# Tuning a minibinder against the ATP phosphoribosyltransferase regulatory subunit

The binder covers a largely hydrophobic surface on the ATP phosphoribosyltransferase regulatory subunit, formed by an exposed β-sheet edge and the surrounding helices and loops. This 77-residue minibinder pairs its second strand with that edge and rests helices on either side. All structures and binding effects described here are computed predictions, not measurements.

Target sequence: MQQNPLEALTLKNTIVEIGSAAFFKRLCELSGGDAPLFSELLEKKSLSGMKAFVDKHEMRGAPRDLLLALMTTTDLPTMKKLVLATGDEKLSQALEMLEALNLPDKTAICQIHYDFAMVPAMGYYTGLMFQVYVEGVAQAVISGGRYDKLLKQFGKTTGSIGFCVHMDNVMKGLNND

Starting design, the first lead: GEDEILELKRVIIIGDDVIIIFRNNGDRLPTEEEFDEALKKALDRLPPDIRELIKRALENIPRPSLLNAIFVFRIFR

Folding the sequences together gives this model.
Amino acid sequence: MQQNPLEALTLKNTIVEIGSAAFFKRLCELSGGDAPLFSELLEKKSLSGMKAFVDKHEMRGAPRDLLLALMTTTDLPTMKKLVLATGDEKLSQALEMLEALNLPDKTAICQIHYDFAMVPAMGYYTGLMFQVYVEGVAQAVISGGRYDKLLKQFGKTTGSIGFCVHMDNVMKGLNND
Amino acid sequence: GEDEILELKRVIIIGDDVIIIFRNNGDRLPTEEEFDEALKKALDRLPPDIRELIKRALENIPRPSLLNAIFVFRIFR
Repeated sequence: MQQNPLEALTLKNTIVEIGSAAFFKRLCELSGGDAPLFSELLEKKSLSGMKAFVDKHEMRGAPRDLLLALMTTTDLPTMKKLVLATGDEKLSQALEMLEALNLPDKTAICQIHYDFAMVPAMGYYTGLMFQVYVEGVAQAVISGGRYDKLLKQFGKTTGSIGFCVHMDNVMKGLNND
Repeated sequence: GEDEILELKRVIIIGDDVIIIFRNNGDRLPTEEEFDEALKKALDRLPPDIRELIKRALENIPRPSLLNAIFVFRIFR
């Protein structure tokens, strides 16, 4: 067994992507009842698959425009326009939660993007979630989010938060240093 | 303890994944110091090799962004 000299390695060009489990769940409710296929298309970022999906379900107008834009829209103002055109209040509320984060586009150590097509890494995420990517590794090294577990007592906020570190992906990123 | 705003609930190793779960026991956002303290307790439960790997991975994520992304929800429920 070998000790990894991780102390000398760093991850490069980190990207933090922010998503909303509430947004995803509402999209699934609006997807015509084929949520497993819809989720798969989002995970694979399949534009051609999504086009076939909206055609199959005979979607038109603003809902169609929204679904076709999910994988290519990364800025909040553009997504807000698309959601406004649908008139859906739950999608709007989910975007308001993302907007309230007031995150910069970047920091000294990472870029920060929205991913409106983000599928929850854990099925029990209920609110904000994030994934972290690094140069040279296609899969996320860290996934996290807020769970709607649980219980609120006398005005207290209760719930669970967590993140998952994908060790194999971190090792790939550190070795690409 | 029960007087910690972030209570460590789970540290789970499943295959190549390390999952860390906290409960927010307070009615406010934890500070960066409170999060770092809770995180240290979680890391101390890990084998030394895994602990160092996780520490290195987390050094590349800005603490304010992580806190904001996870905890701001309370304010805008």

## Mutant 1

Q: Does N60L improve predicted binding to the target?

A: No, it is roughly neutral. Binder loop residue Asn60 rests against target Leu11, whereas leucine meets target Leu9 and Leu174. The pose shifts, trading contacts elsewhere, which may offset any benefit from the greasier side chain. Asn60 stays.

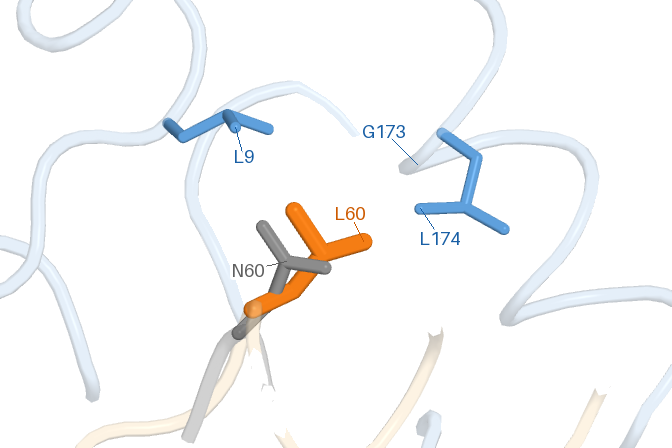
N60L near target Leu9, Gly173 and Leu174, with the old binder overlaid on the new pose (old side chain gray, new orange, target residues blue). Throughout, dashed lines are the polar contacts of just the one model drawn; only those that persist from model to model count as bonds in the text.

## Mutant 2

Q: Is I61E a gain, a loss or neutral for predicted binding?

A: A loss. Ile61, in the same binder loop, nestles against target Val132 and Ile142. The mutant cannot be placed reliably, plausibly because burying a charge against these hydrocarbon side chains is costly.

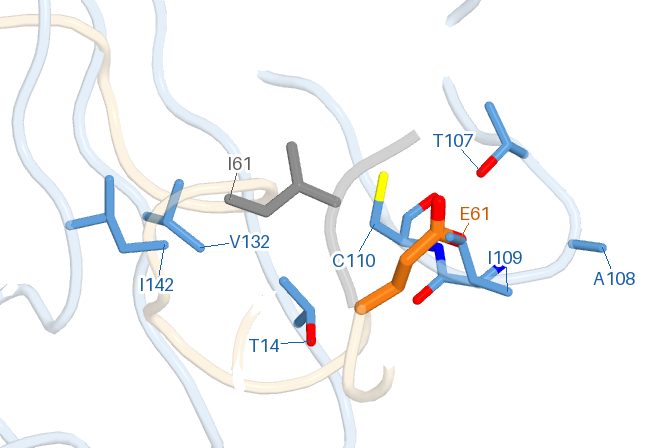
I61E overlaid on the earlier pose, near target Ile109, Cys110, Val132 and Ile142.

## Mutant 3

Q: How does D17Q+R56F+F71Y alter the way the binder recognises the target?

A: Predicted recognition worsens. In the current lead, strand residue Asp17 hydrogen-bonds to target His166, Arg56 in helix 2 bonds to the backbone of target Leu6 and Glu7, and Phe71 in helix 3 touches target Ile161. Phenylalanine cannot supply arginine's side-chain hydrogen bonds, but with three edits and no dependable pose, the cause remains open.

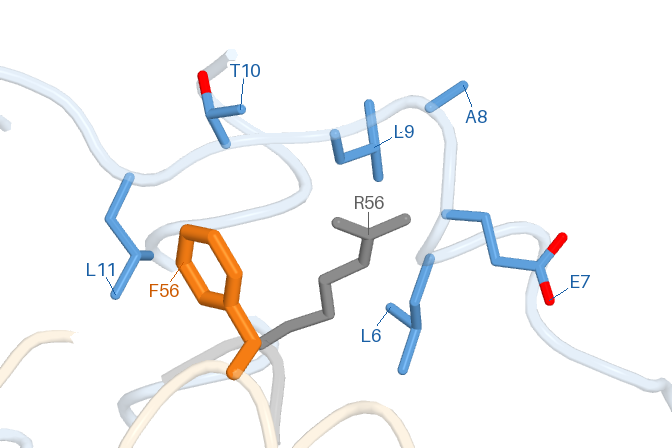
R56F overlaid on the earlier pose, beside target Leu6 through Leu11.

## Mutant 4

Q: How does R56W+I61L+R74Q change binding?

A: It erodes predicted binding. The binder gives up the arginine that bonds to target Leu6 and Glu7, and reshapes the side chain facing target Val132 and Ile142. Its Arg74, in helix 3, has no consistent contact to lose. The new pose is uncertain, and no single edit can be blamed.

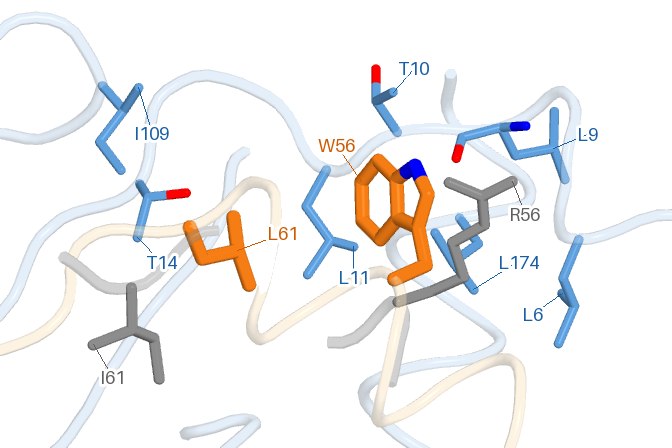
R56W+I61L overlaid on the earlier pose, near target Leu6, Leu11, Ile109 and Leu174.

## Mutant 5

Q: What is the expected binding outcome of L53H relative to the current lead?

A: Likely impaired. Leu53, in binder helix 2, sits among target Leu6, Met167, Val170 and Met171. No convincing complex emerges with histidine, whose polar ring probably suits this oily pocket poorly.

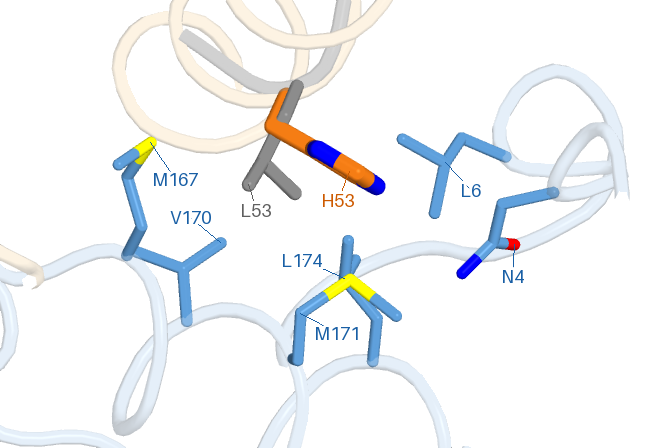
L53H overlaid on the earlier pose, among target Leu6, Met167, Val170 and Met171.

## Mutant 6

Q: Should I expect V18F to leave binding intact, or change it?

A: Expect a change for the worse. Val18, on the binder's pairing strand, shares a backbone hydrogen bond with target Val165 and leans on target Met167. The mutant has no trustworthy pose; a bulky ring may crowd the paired strands.

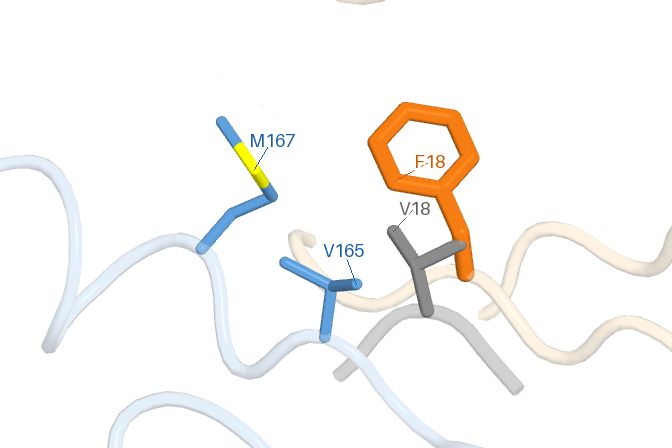
V18F beside target Val165 and Met167.

## Mutant 7

Q: Does V18T improve binding to the target?

A: No, predicted binding worsens. Threonine is about the size of valine but would bring a hydroxyl toward target Met167, and the pose is again unresolved. Together, the two substitutions suggest that binder position 18 needs to be both compact and nonpolar.

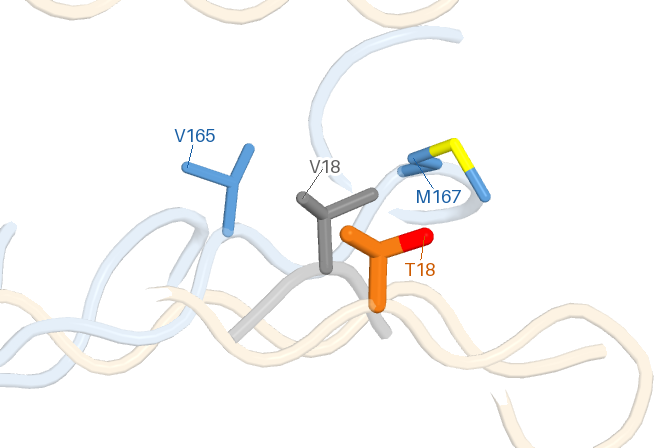
V18T overlaid on the earlier pose, beside target Val165 and Met167.

## Mutant 8

Q: Does L6Q count as a gain, a loss or neutral for binding?

A: A predicted loss. The binder's own Leu6, in strand 1, makes no lasting target contact, and the mutant cannot be placed with confidence. Contacts do not explain this, though glutamine might disturb the binder's fold. The starting design is still the current lead.

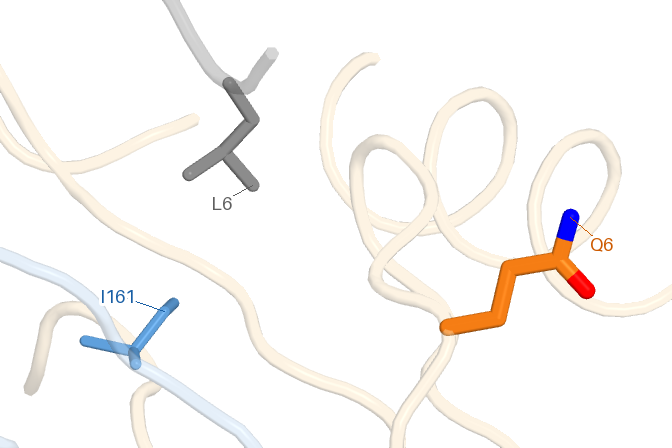
L6Q overlaid on the earlier pose, with target Ile161.

## Mutant 9

Q: How does A69I alter recognition of the target?

A: Predicted recognition improves, and this mutant becomes the current lead. Ala69, in binder helix 3, only grazes target Ile18, Leu101 and Leu128. Isoleucine brushes target Leu103, while binder Leu66 loses contact with target Phe130. Better filling of a hydrophobic space is plausible, but these contacts do not establish it.

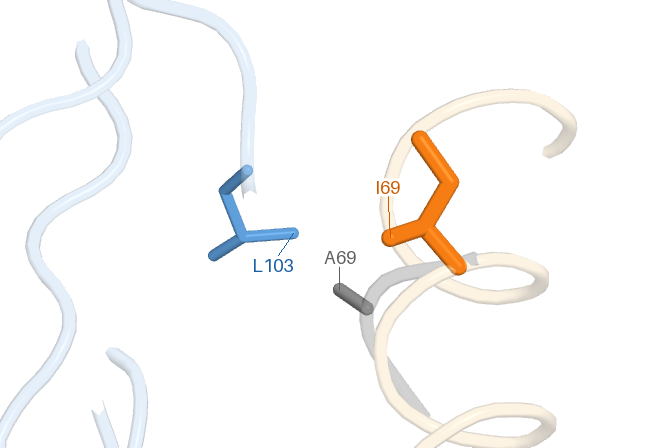
A69I near target Leu103, with the old binder overlaid on the new pose.

## Mutant 10

Q: Briefly, what does K9E do to binding?

A: It boosts predicted binding and is carried forward. Lys9, in binder strand 1, has no regular partner on the target, whereas glutamate hydrogen-bonds to target Ser160. Binder Leu66 also regains target Phe130. The added polar contact may account for the gain.

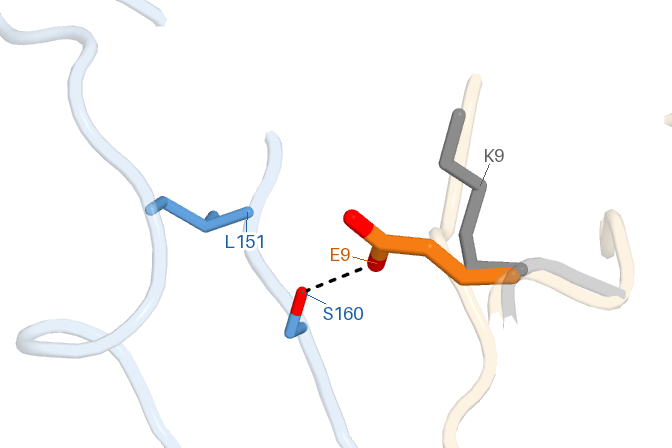
K9E near target Leu151 and Ser160.

## Mutant 11

Q: How is I69F expected to bind relative to the current lead?

A: Likely far worse. In the current lead's model, Ile69 now fits against target Ile18, Leu128 and Phe130, while phenylalanine yields no reliable pose. The site seems to have room for more than alanine, but not for a rigid aromatic ring. Ile69 stays.

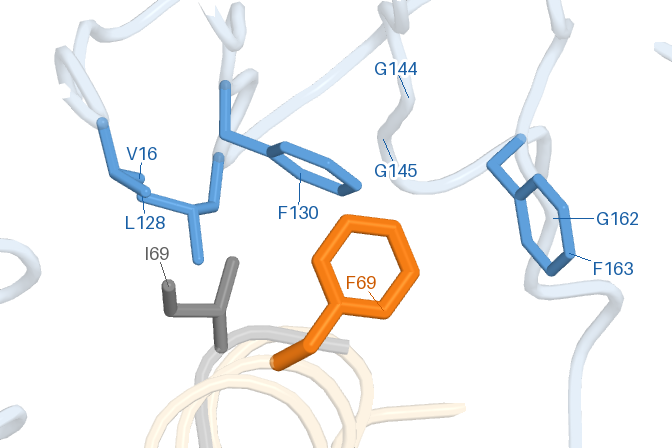
I69F overlaid on the earlier pose, near target Val16, Leu128, Phe130 and Phe163.

## Mutant 12

Q: Should I expect F73N to preserve binding, or change it?

A: Expect a change for the better. Phe73, in binder helix 3, contacts target Leu128 and Arg146, with its backbone hydrogen-bonded to the latter. Asparagine keeps these interactions and adds a bond to the backbone of target Leu128, which may explain the gain. Elsewhere, binder Phe22 and Val72 pick up contacts and Asn60 loses one. The edit joins the current lead.

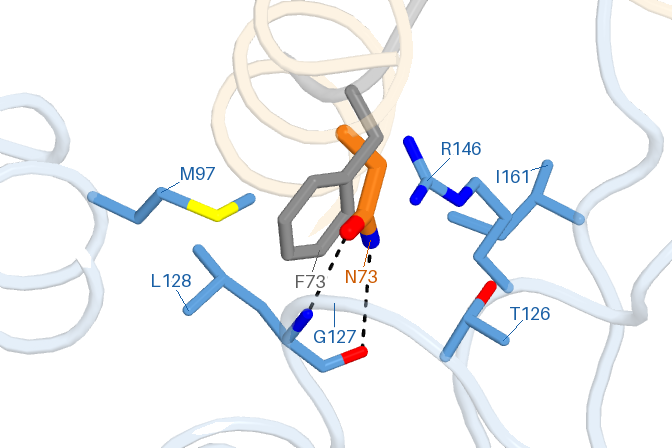
F73N near target Met97, Leu128, Arg146 and Ile161.

## Mutant 13

Q: Does E9K+F22L+I54L improve binding to the target?

A: No, predicted binding is far worse. Restoring binder Lys9 removes the bond to target Ser160. Leu22, on the binder's pairing strand, keeps its backbone bond to target Ile161 but lacks phenylalanine's contact with target Phe163. Leu54, in binder helix 2, still touches target Val165. Binder Ile50, Leu58 and Asn60 also lose interactions, although Arg56 gains one. The edits' effects cannot be separated, and none is kept.

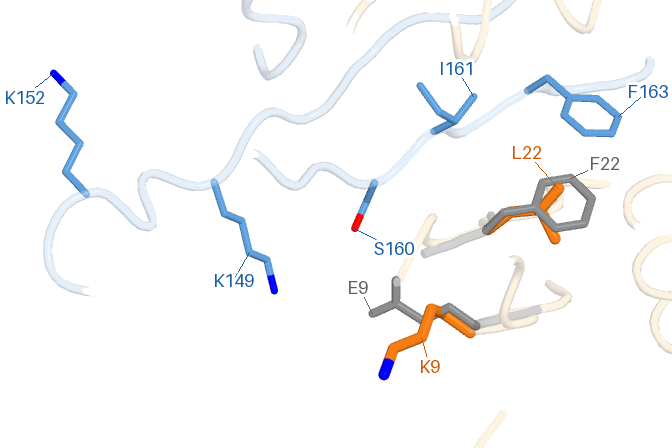
F22L+E9K with target Lys149, Lys152, Ser160, Ile161 and Phe163.

## Mutant 14

Q: Is N60S a gain, a loss or neutral for binding?

A: About neutral, as modelled. Binder Asn60 now bonds to the backbone of target Leu11 and touches target Thr14; serine simply rests against that leucine. As with N60L, this loop position appears able to trade contacts cheaply. The current lead is unchanged.

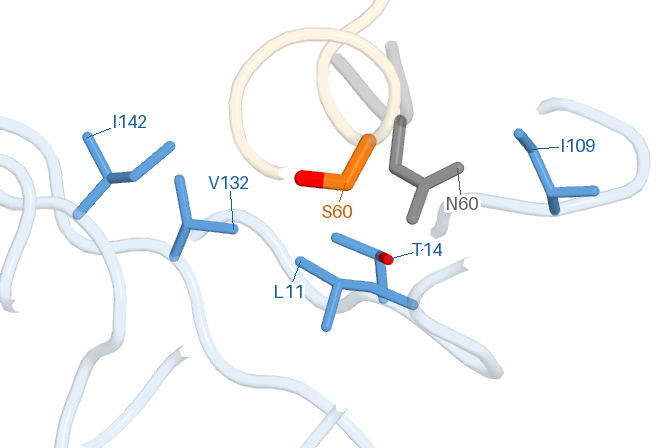
N60S near target Leu11, Thr14 and Ile109.

## Mutant 15

Q: How does D16N+R56K+I61V alter recognition of the target?

A: Predicted recognition improves, and all three edits are kept. Binder loop residue Asn16 retains the backbone bond to target Met167 while removing a negative charge beside target Asp168. Binder Lys56 preserves arginine's bonds to the backbone of target Glu7 and Leu9 and adds contact with target Leu174. Binder Val61 keeps target Val132 but gives up target Ile142, which binder Leu58 now reaches. Reduced repulsion is a plausible explanation, but none of these edits is tested alone.

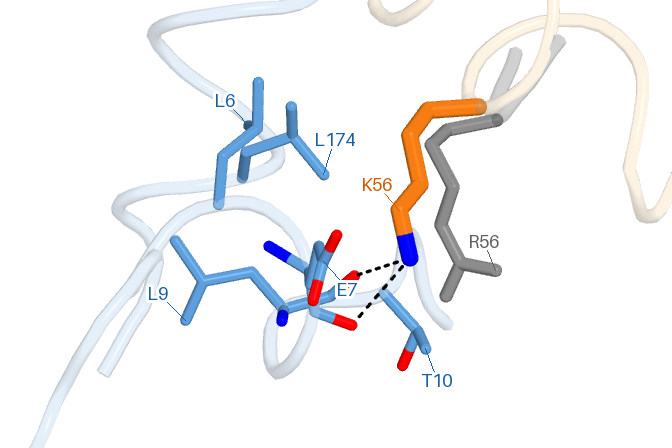
R56K near target Leu6, Glu7, Leu9 and Leu174.

## What this target wants from a binder

The best design overall carries K9E+D16N+R56K+I61V+A69I+F73N. It is predicted to bind far better than the start, with a confidently modelled interface.

Final sequence: GEDEILELERVIIIGNDVIIIFRNNGDRLPTEEEFDEALKKALDRLPPDIRELIKKALENVPRPSLLNIIFVNRIFR

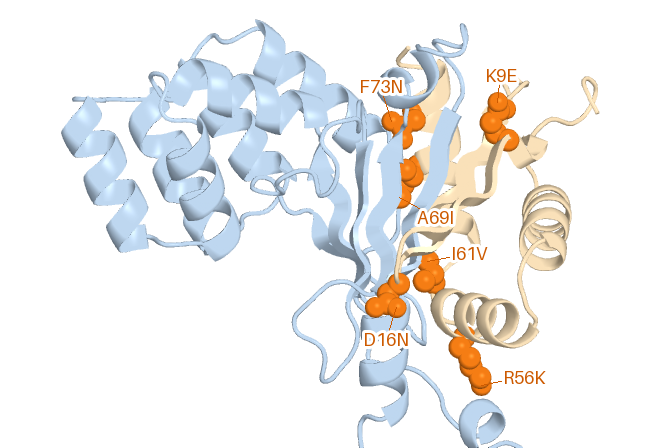
The final complex, with the target pale blue, the binder pale orange and side chains that differ from the start as orange spheres.

The predictions favor a binder whose residues 16, 18, 20 and 22 form backbone hydrogen bonds with target Met167, Val165, Phe163 and Ile161, respectively. Around them, they favor nonpolar binder side chains of fitting size: compact valine at 18, leucine at 53, isoleucine or valine at 61, and isoleucine at 69.

Polar groups appear to help where they find partners. Binder Asn73 and Lys56 reach the target's backbone, and binder Glu9 forms a salt bridge with target Lys156 in the final model. A neutral residue at binder position 16 may suit the nearby target Asp168, while binder position 60 tolerates both substitutions tried.

On the binder, the predictions argue against phenylalanine at 18 or 69, polar replacements at 18 or 53, and a negative charge at 61. They also favor keeping the binder's Leu6, even though it has no consistent partner on the target.